# Reading a nanobody interface on FlbD

The target is the flagellar protein FlbD from Chlamydiia, possibly one domain of it: MIRLTKFTGEEFFLNPDTVKSIEDVGDTVLTLVTGERLLIQESPEKFRKMFIAYKKELYMSALVSPDVPNMMAVQAGHGESNGH

The starting binder is a nanobody (VHH): DVQLVESGGGLVQAGGSLRVSCAASGRGARFLIMGWFRQAPGKEREFVAAIDVRLGTTYYADSVKGRFTISRDSAKNTVYLQMNSLKPEDTAVYYCAAGYGTRPGRPDLEDLYDYWGQGTQVTVSS

The predicted pose of the binder on its target:
């Protein structure tokens, strides 16, 4: 999930894998794979960076916890995978 | 703040015509969809018409197809509903609505509309 901002200013979480396309037509419009469309405040470039960061976070979490070797691990830390 | 202000409601004889308008103003008054709903006394609010403001696609409830026309003036950020061949059953409070999201084929979903006007009364006498 990534945190986005509706055009109203209200924050919401979106599974970015559901995004079919993003375009700037004076405002940022997401088109979802369902055909749903919505306006968001984030720019297409910011969304692209957030999507890449989201994917990197998931990948790093999988590498750090292959066998759950540390039962005391918490989802903490900053700018790093928190899967361990 | 966003505001939607309806105008043009009134009393008209059956078979007559009336044009209502909705002016959108304020920060964030840039929408993906604008439309009209109506509520008659003792009935649930129902969808009338909508326009996808980016694509220009228009949608109509079956009960008004061929009689009502929705249009938009983007320079004034205003939508219009031209109502022709009015019937007594068209008597209702007409609400303008606008939203930042759409679903394919579902302009009738009230949850898509983030802002609502106060409504304008349309009364069709026989």
């Amino acid at each position: 999930m990534i945190r986005l901002t509706k055009f109203t200013g209200e924050e919401f979480f979106l599974n970015p894998d559901t995004v079919k396309s993003i375009e700037d037509v004076g405002d940022t419009v997401l088109t979802l794979v369902t055909g749903e469309r919505l306006l968001i405040q984030e720019s297409p470039e910011k969304f692209r960076k957030m999507f890449i960061a989201y994917k990197k976070e998931l990948y790093m979490s999988a590498l750090v916890s292959p066998d759950v070797p540390n039962m005391m691990a918490v989802q903490a830390g900053h700018g790093e995978s928190n899967g361990h | 703040d966003v505001q939607l202000v309806e105008s043009g409601g009134g009393l008209v004889q059956a078979g007559g015509s009336l044009r209502v308008s909705c002016a959108a103003s304020g920060r964030g008054a840039r929408f993906l969809i604008m439309g009209w709903f109506r509520q008659a006394p003792g009935k649930e609010r129902e969808f009338v018409a909508a326009i996808d403001v980016r694509l220009g696609t228009t949608y109509y409830a079956d009960s008004v197809k061929g009689r009502f026309t929705i249009s938009r003036d983007s320079a004034k950020n205003t939508v219009y509903l031209q109502m022709n061949s009015l019937k007594p059953e068209d008597t209702a409070v007409y609400y303008c609505a606008a939203g930042y999201g759409t679903r394919p084929g579902r302009p009738d979903l009230e949850d898509l509309y983030d802002y609502w006007g106060q409504g304008t009364q349309v009364t069709v006498s026989s």

Residues are numbered sequentially along each chain, not by an antibody scheme. The structures and binding effects described here, however plausible, are computed rather than measured.

The site on FlbD comprises strand residues Lys6, Glu23, Val29 and Gly35 through Leu39, plus loop residues Phe7, Thr8, Val25 and Asp27. The nanobody reaches it with CDR1 (positions 30 and 32), CDR2 (around 52 to 55) and CDR3 (around 100 to 115). Each design is made from, and compared with, the best so far, called the working design.

## 1. D52G and L55H

D52G with L55H versus the starting design: the predicted advantage goes to the starting design.

In CDR2, Asp52 forms a salt bridge with the target's Arg37, which Leu55 only grazes. Glycine cannot supply that charge pair, a plausible cost. The variant has no reliable pose, so its new contacts are unknown.

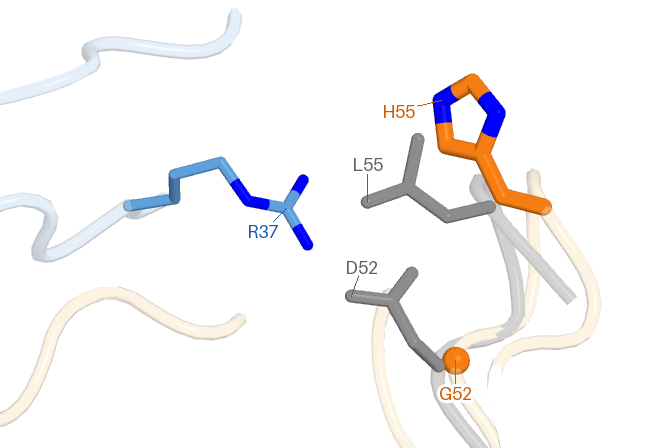
L55H and D52G laid onto the earlier pose near target Arg37, with old side chains gray, new ones orange and target residues blue. Here and below, any dashes link polar atoms that lie close in one sampled model; only those that persist from model to model count as bonds in the text.

## 2. L32P and D52Y

With L32P and D52Y, the binder's predicted hold on the target is weaker.

Leu32 in CDR1 rests against the target's Arg37, Leu38 and Leu39. Proline shortens that side chain and constrains the loop, while tyrosine removes the charge at 52. Either could explain why no convincing complex emerges.

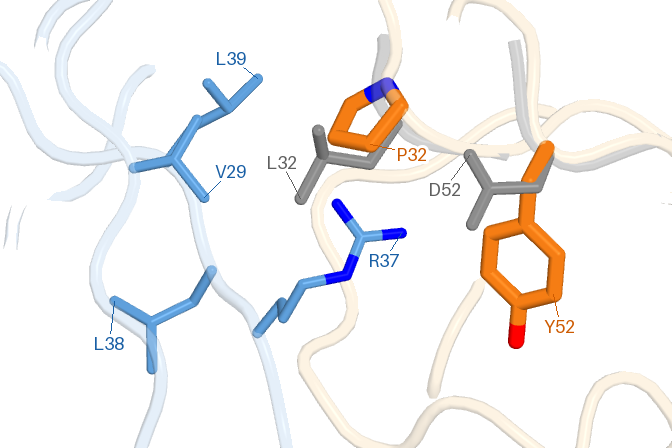
L32P and D52Y laid onto the earlier pose beside target Val29, Arg37, Leu38 and Leu39.

## 3. R30K, R54E and P104V

Swap in R30K, R54E and P104V, and the modelled binder ends up weaker.

Arg30 pairs with the target's Asp27, Arg54 pairs with its Glu23, and Pro104 lies against its Gly35 and Glu36. Lysine keeps the charge at 30, but glutamate at 54 may repel the former partner. The pose is uncertain, and the three effects cannot be separated.

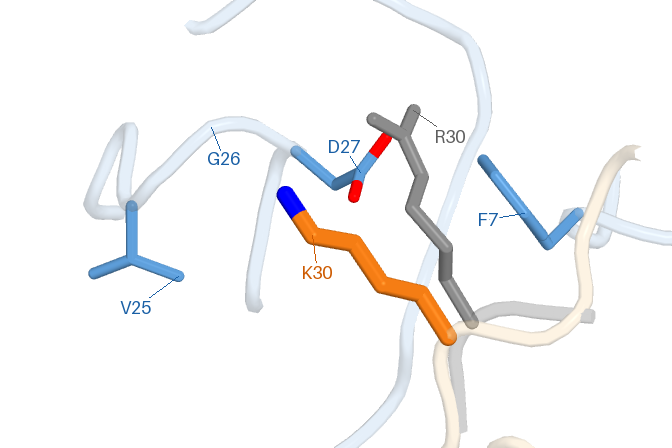
R30K with target Phe7, Val25, Gly26 and Asp27.

## 4. L32V, P104R and Y115F

One would expect the L32V, P104R and Y115F variant to bind more weakly than the working design.

Valine has less reach than Leu32, arginine replaces the compact Pro104 ring, and phenylalanine removes the hydroxyl from Tyr115, which touches the target's Thr8. No dependable pose shows which change matters.

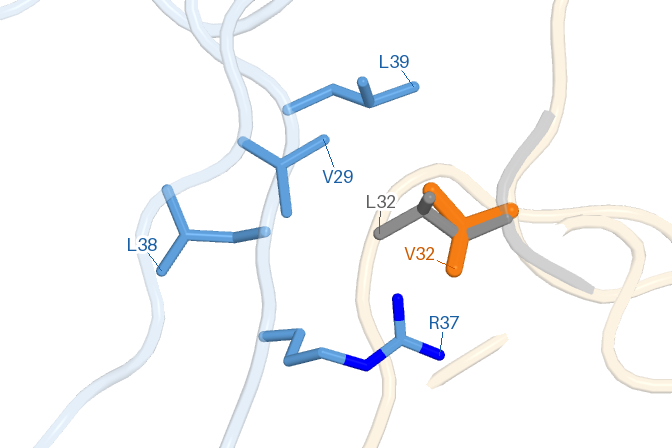
L32V laid onto the earlier pose near target Val29, Arg37, Leu38 and Leu39.

## 5. R54L and P104G

R54L with P104G versus the working design: the predicted edge stays with the working design.

Leucine might suit the target's Val25, which Arg54 touches, but it cannot pair with Glu23. Glycine removes the proline ring and probably loosens CDR3. The binder's placement becomes uncertain.

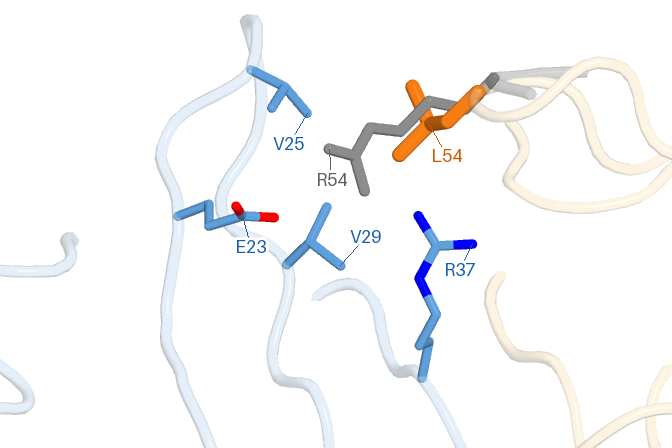
R54L among target Glu23, Val25, Val29 and Arg37.

## 6. G101A and T102V

With G101A and T102V, the computed hold on the target is stronger.

Ala101, like the glycine, only brushes the target's Arg37 and Leu38. Val102 keeps threonine's backbone hydrogen bond to Arg37. These contacts do not explain the gain, though alanine restricts backbone motion and valine favors an extended strand, so the pair may steady CDR3. Both mutations enter the working design.

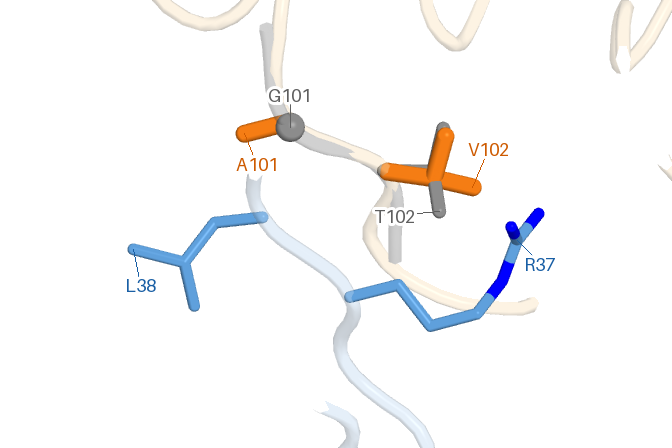
T102V and G101A beside target Arg37 and Leu38.

## 7. R54V and P104Y

Introduce R54V and P104Y, and the result is a much weaker binder in the prediction.

In the updated working design, Arg54 merely skims the target's Val25, Val29 and Arg37, so valine has little contact to replace. Tyrosine may be too bulky where Pro104 meets the target's Gly35 and Glu36, but there is no trustworthy pose to check.

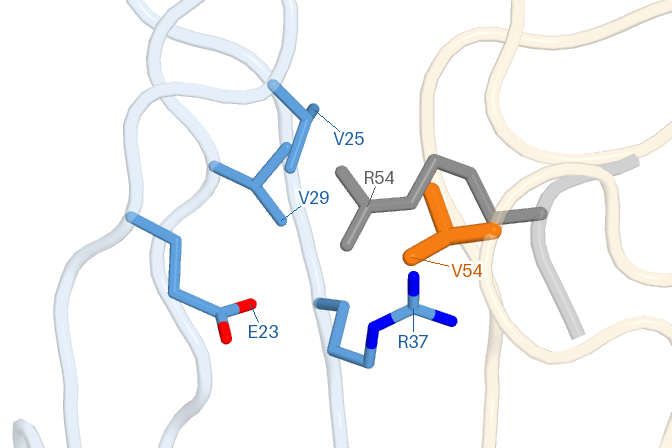
R54V near target Glu23, Val25, Val29 and Arg37.

## 8. D52P and R103Y

The D52P and R103Y variant is expected to bind far more weakly than the working design.

Both mutations remove salt bridges: Asp52 to the target's Arg37, and Arg103 to its Glu36. Proline may also distort CDR2. No credible docking remains, and neither loss is tested alone.

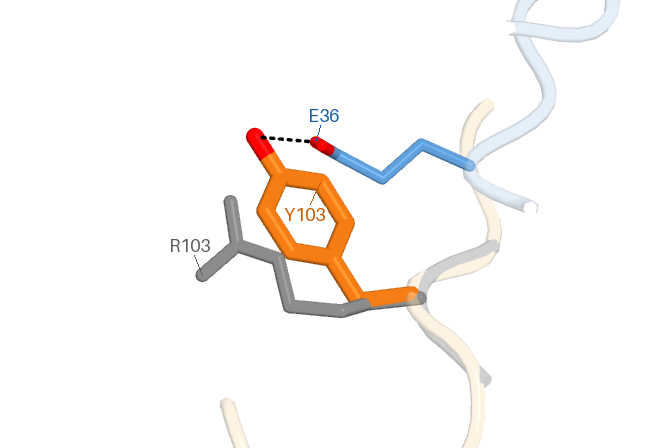
R103Y beside target Glu36.

## 9. R54N and V102L

R54N with V102L versus the working design: a large predicted advantage to the working design.

Asparagine is polar but short, replacing a lightly engaged Arg54. Leucine could still make Val102's backbone bond to the target's Arg37, but its different branching may fit poorly. With the pose unresolved, this is conjecture.

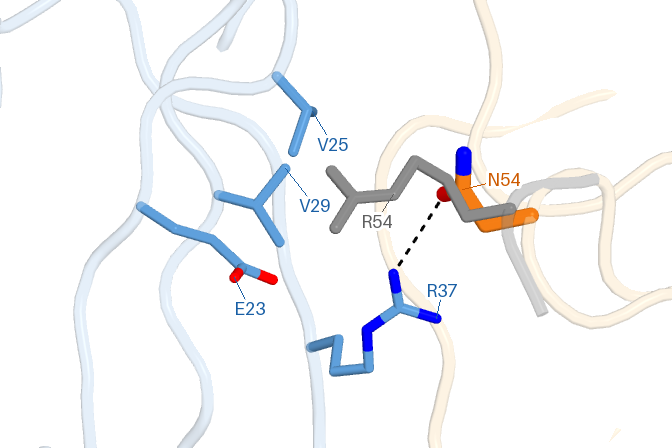
R54N with target Glu23, Val25, Val29 and Arg37.

## 10. Y100E and D114H

In the Y100E and D114H variant, the modelled grip on FlbD is weaker.

Tyr100 packs against the target's Phe7, Thr8 and Leu39 and bonds backbone to backbone with Leu39. Glu100 keeps most of this, trading the Thr8 packing for hydrogen bonds to the Phe7 and Thr8 backbone. Those bonds may not repay the cost of placing a charge among nonpolar groups.

His114 loses aspartate's faint touch on target Thr8. Elsewhere, Leu32 gains contact with target Val29, while Arg103 stops packing against target Glu36.

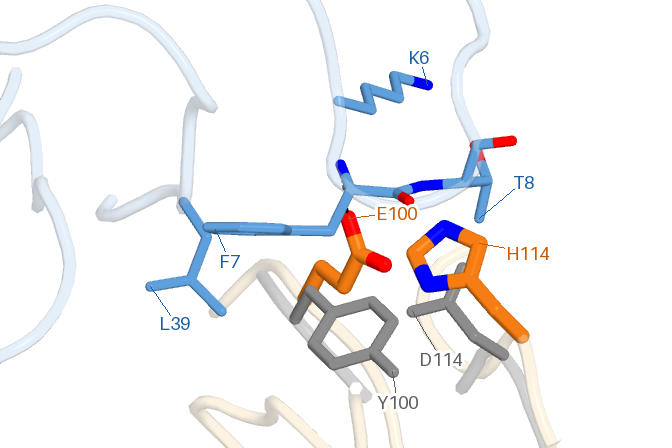
Y100E and D114H near target Lys6, Phe7, Thr8 and Leu39.

## 11. L32E and Y100H

Swap in L32E and Y100H, and predicted binding ends up weaker.

Glu32 gains a salt bridge to the target's Arg37 and still meets Leu39, but gives up leucine's packing on Arg37 and Leu38. His100 keeps the backbone bond yet loses target Thr8. Binder residues 54, 101 and 102 gain packing, and Leu55 loses its contact with Arg37. Nonpolar coverage here seems worth more than an added charge pair.

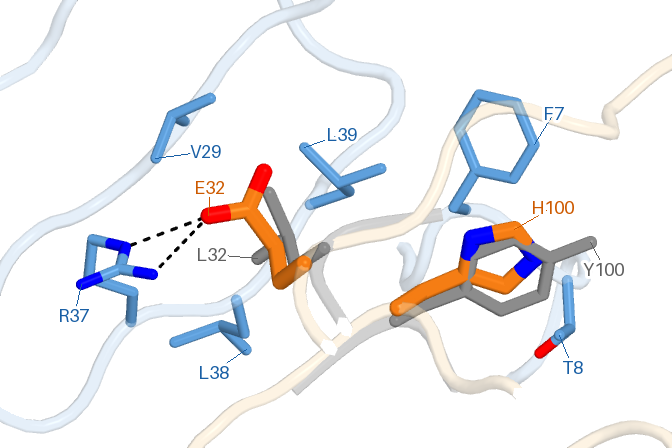
Y100H and L32E with target Phe7, Thr8, Val29, Arg37, Leu38 and Leu39.

## 12. R54L, R103Y and P104G

One would expect R54L, R103Y and P104G together to make binding much weaker.

Position 54 turns nonpolar, and both residues lying against the target's Glu36 change, losing a salt bridge and a rigid ring. Each mutation has appeared in an earlier weaker combination, and again the complex cannot be placed with confidence.

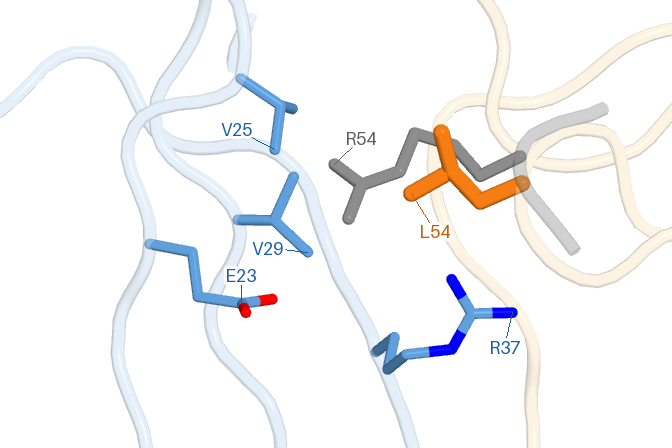
R54L beside target Glu23, Val25, Val29 and Arg37.

## 13. R30S and D52R

R30S with D52R versus the working design: the prediction strongly favors the working design.

Serine gives up Arg30's salt bridge to the target's Asp27. Arginine at 52 puts a positive charge where aspartate paired with the target's Arg37. Repulsion is a reasonable suspect, although no clear pose confirms it.

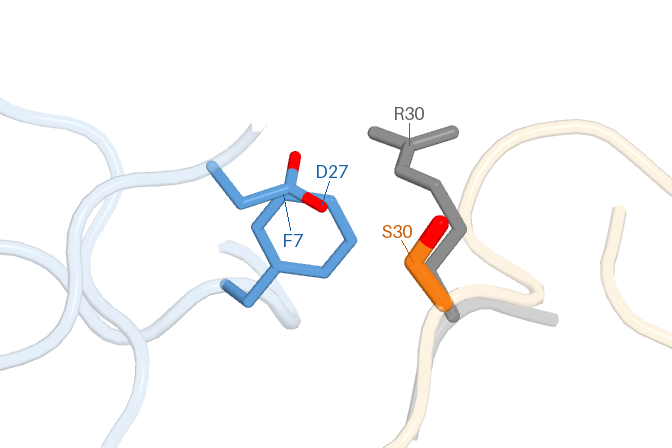
R30S near target Phe7 and Asp27.

## 14. L32V and A101E

With L32V and A101E, the predicted hold is far weaker.

Valine trims Leu32's reach toward the target's Arg37, Leu38 and Leu39. Glutamate brings bulk and charge where Ala101 sits lightly beside that same strand. Lost packing or crowding could be responsible, but the binding geometry is undetermined.

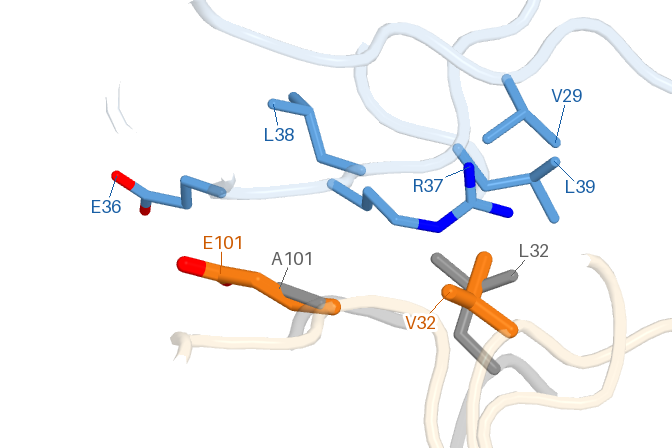
L32V and A101E with target Val29 and Glu36 through Leu39.

## 15. R54Q, L55F and R103N

Swap in R54Q, L55F and R103N, and the binder ends up stronger by prediction.

Gln54 hydrogen-bonds to the target's Arg37 and packs against it, where arginine hardly made contact. Being neutral, polar and longer than asparagine may be what suits it. Phe55 takes over leucine's packing on Arg37, offering an aromatic face.

Asn103 still touches target Glu36 without the salt bridge, so that bridge appears dispensable here. Ala101 gains packing on target Leu38, and Pro104 loses it on Glu36. All three mutations are carried forward, sharing the credit.

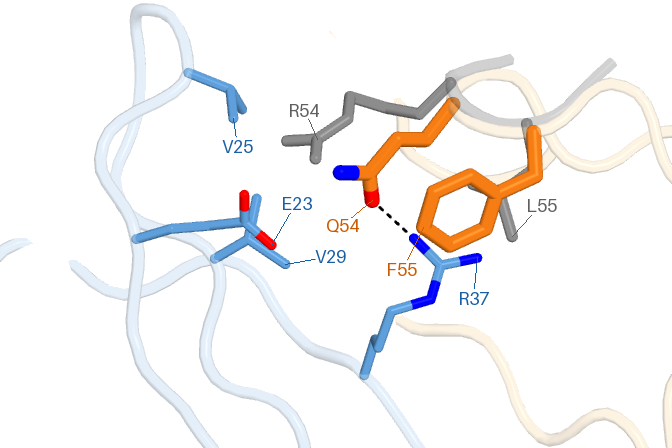
R54Q and L55F beside target Glu23, Val25, Val29 and Arg37.

## 16. R30T and A101S

One would expect the R30T and A101S variant to bind less tightly than the working design.

Arg30 packs on the target's Phe7 and Asp27 and forms a salt bridge with the latter, whereas Thr30 only grazes them and Leu39. Ser101 loosens alanine's packing on target Leu38. Leu32 picks up target Val29, apparently too little to compensate.

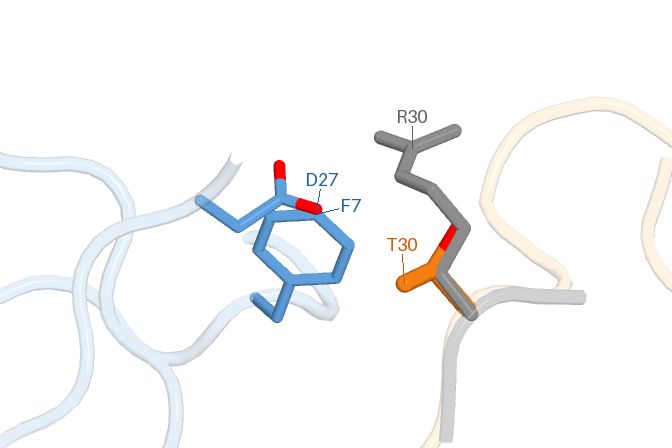
R30T near target Phe7 and Asp27.

## 17. R30S and Y100I

R30S with Y100I versus the working design: the predicted advantage goes to the variant.

Ser30 keeps contact with the target's Phe7 and replaces the Asp27 salt bridge with a hydrogen bond. Ile100 retains tyrosine's packing partners and backbone bond while adding the target's Lys6 and Leu38, suggesting that a branched hydrophobe fits well. Leu32 gains target Val29, and Ala101 loses its packing on Leu38.

Both mutations are kept. Serine's presence here makes D52R the likelier culprit in design 13, although the backgrounds differ.

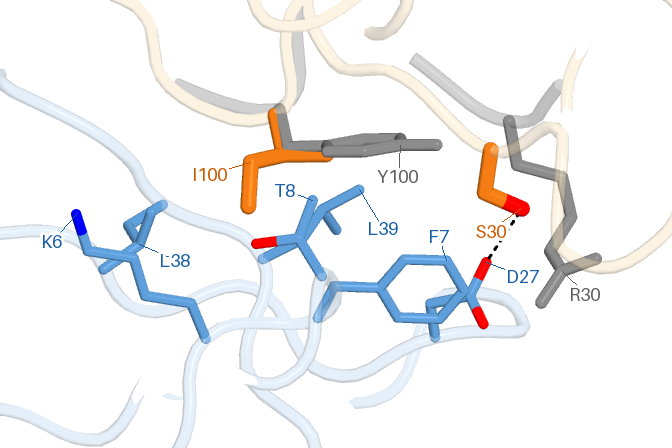
Y100I and R30S with target Lys6, Phe7, Thr8, Asp27, Leu38 and Leu39.

## What FlbD asks of a binder

The best design overall carries R30S, R54Q, L55F, Y100I, G101A, T102V and R103N: DVQLVESGGGLVQAGGSLRVSCAASGRGASFLIMGWFRQAPGKEREFVAAIDVQFGTTYYADSVKGRFTISRDSAKNTVYLQMNSLKPEDTAVYYCAAGIAVNPGRPDLEDLYDYWGQGTQVTVSS

It is predicted to bind far better than the starting design, and its modelled interface is confident.

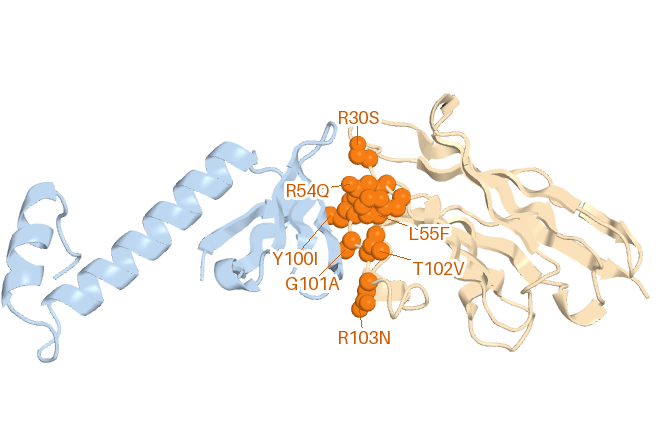
The final complex, with FlbD pale blue, the nanobody pale orange and side chains that differ from the start as orange spheres.

The predictions favor a binder built around the target's strand from Arg37 to Leu39, with Ile100 and Val102 pairing with its backbone. Leu32 and Ile100 provide nonpolar cover over Leu38 and Leu39, and small Ala101 sits alongside. The target's Arg37 is best served by an acid at 52, an aromatic ring at 55 and a neutral amide at 54, where glutamine finally also hydrogen-bonds to target Glu23.

At the edges, neutral polar residues suffice: Ser30 for target Asp27 and Asn103 for target Glu36. Pro104 stays against target Gly35.

Mutations were always combined, so the warnings are inferences. The predictions argue against replacing Asp52 or Pro104, shortening Leu32, putting charged or more polar side chains at 32, 100 or 101, and adding salt bridges at the expense of packing.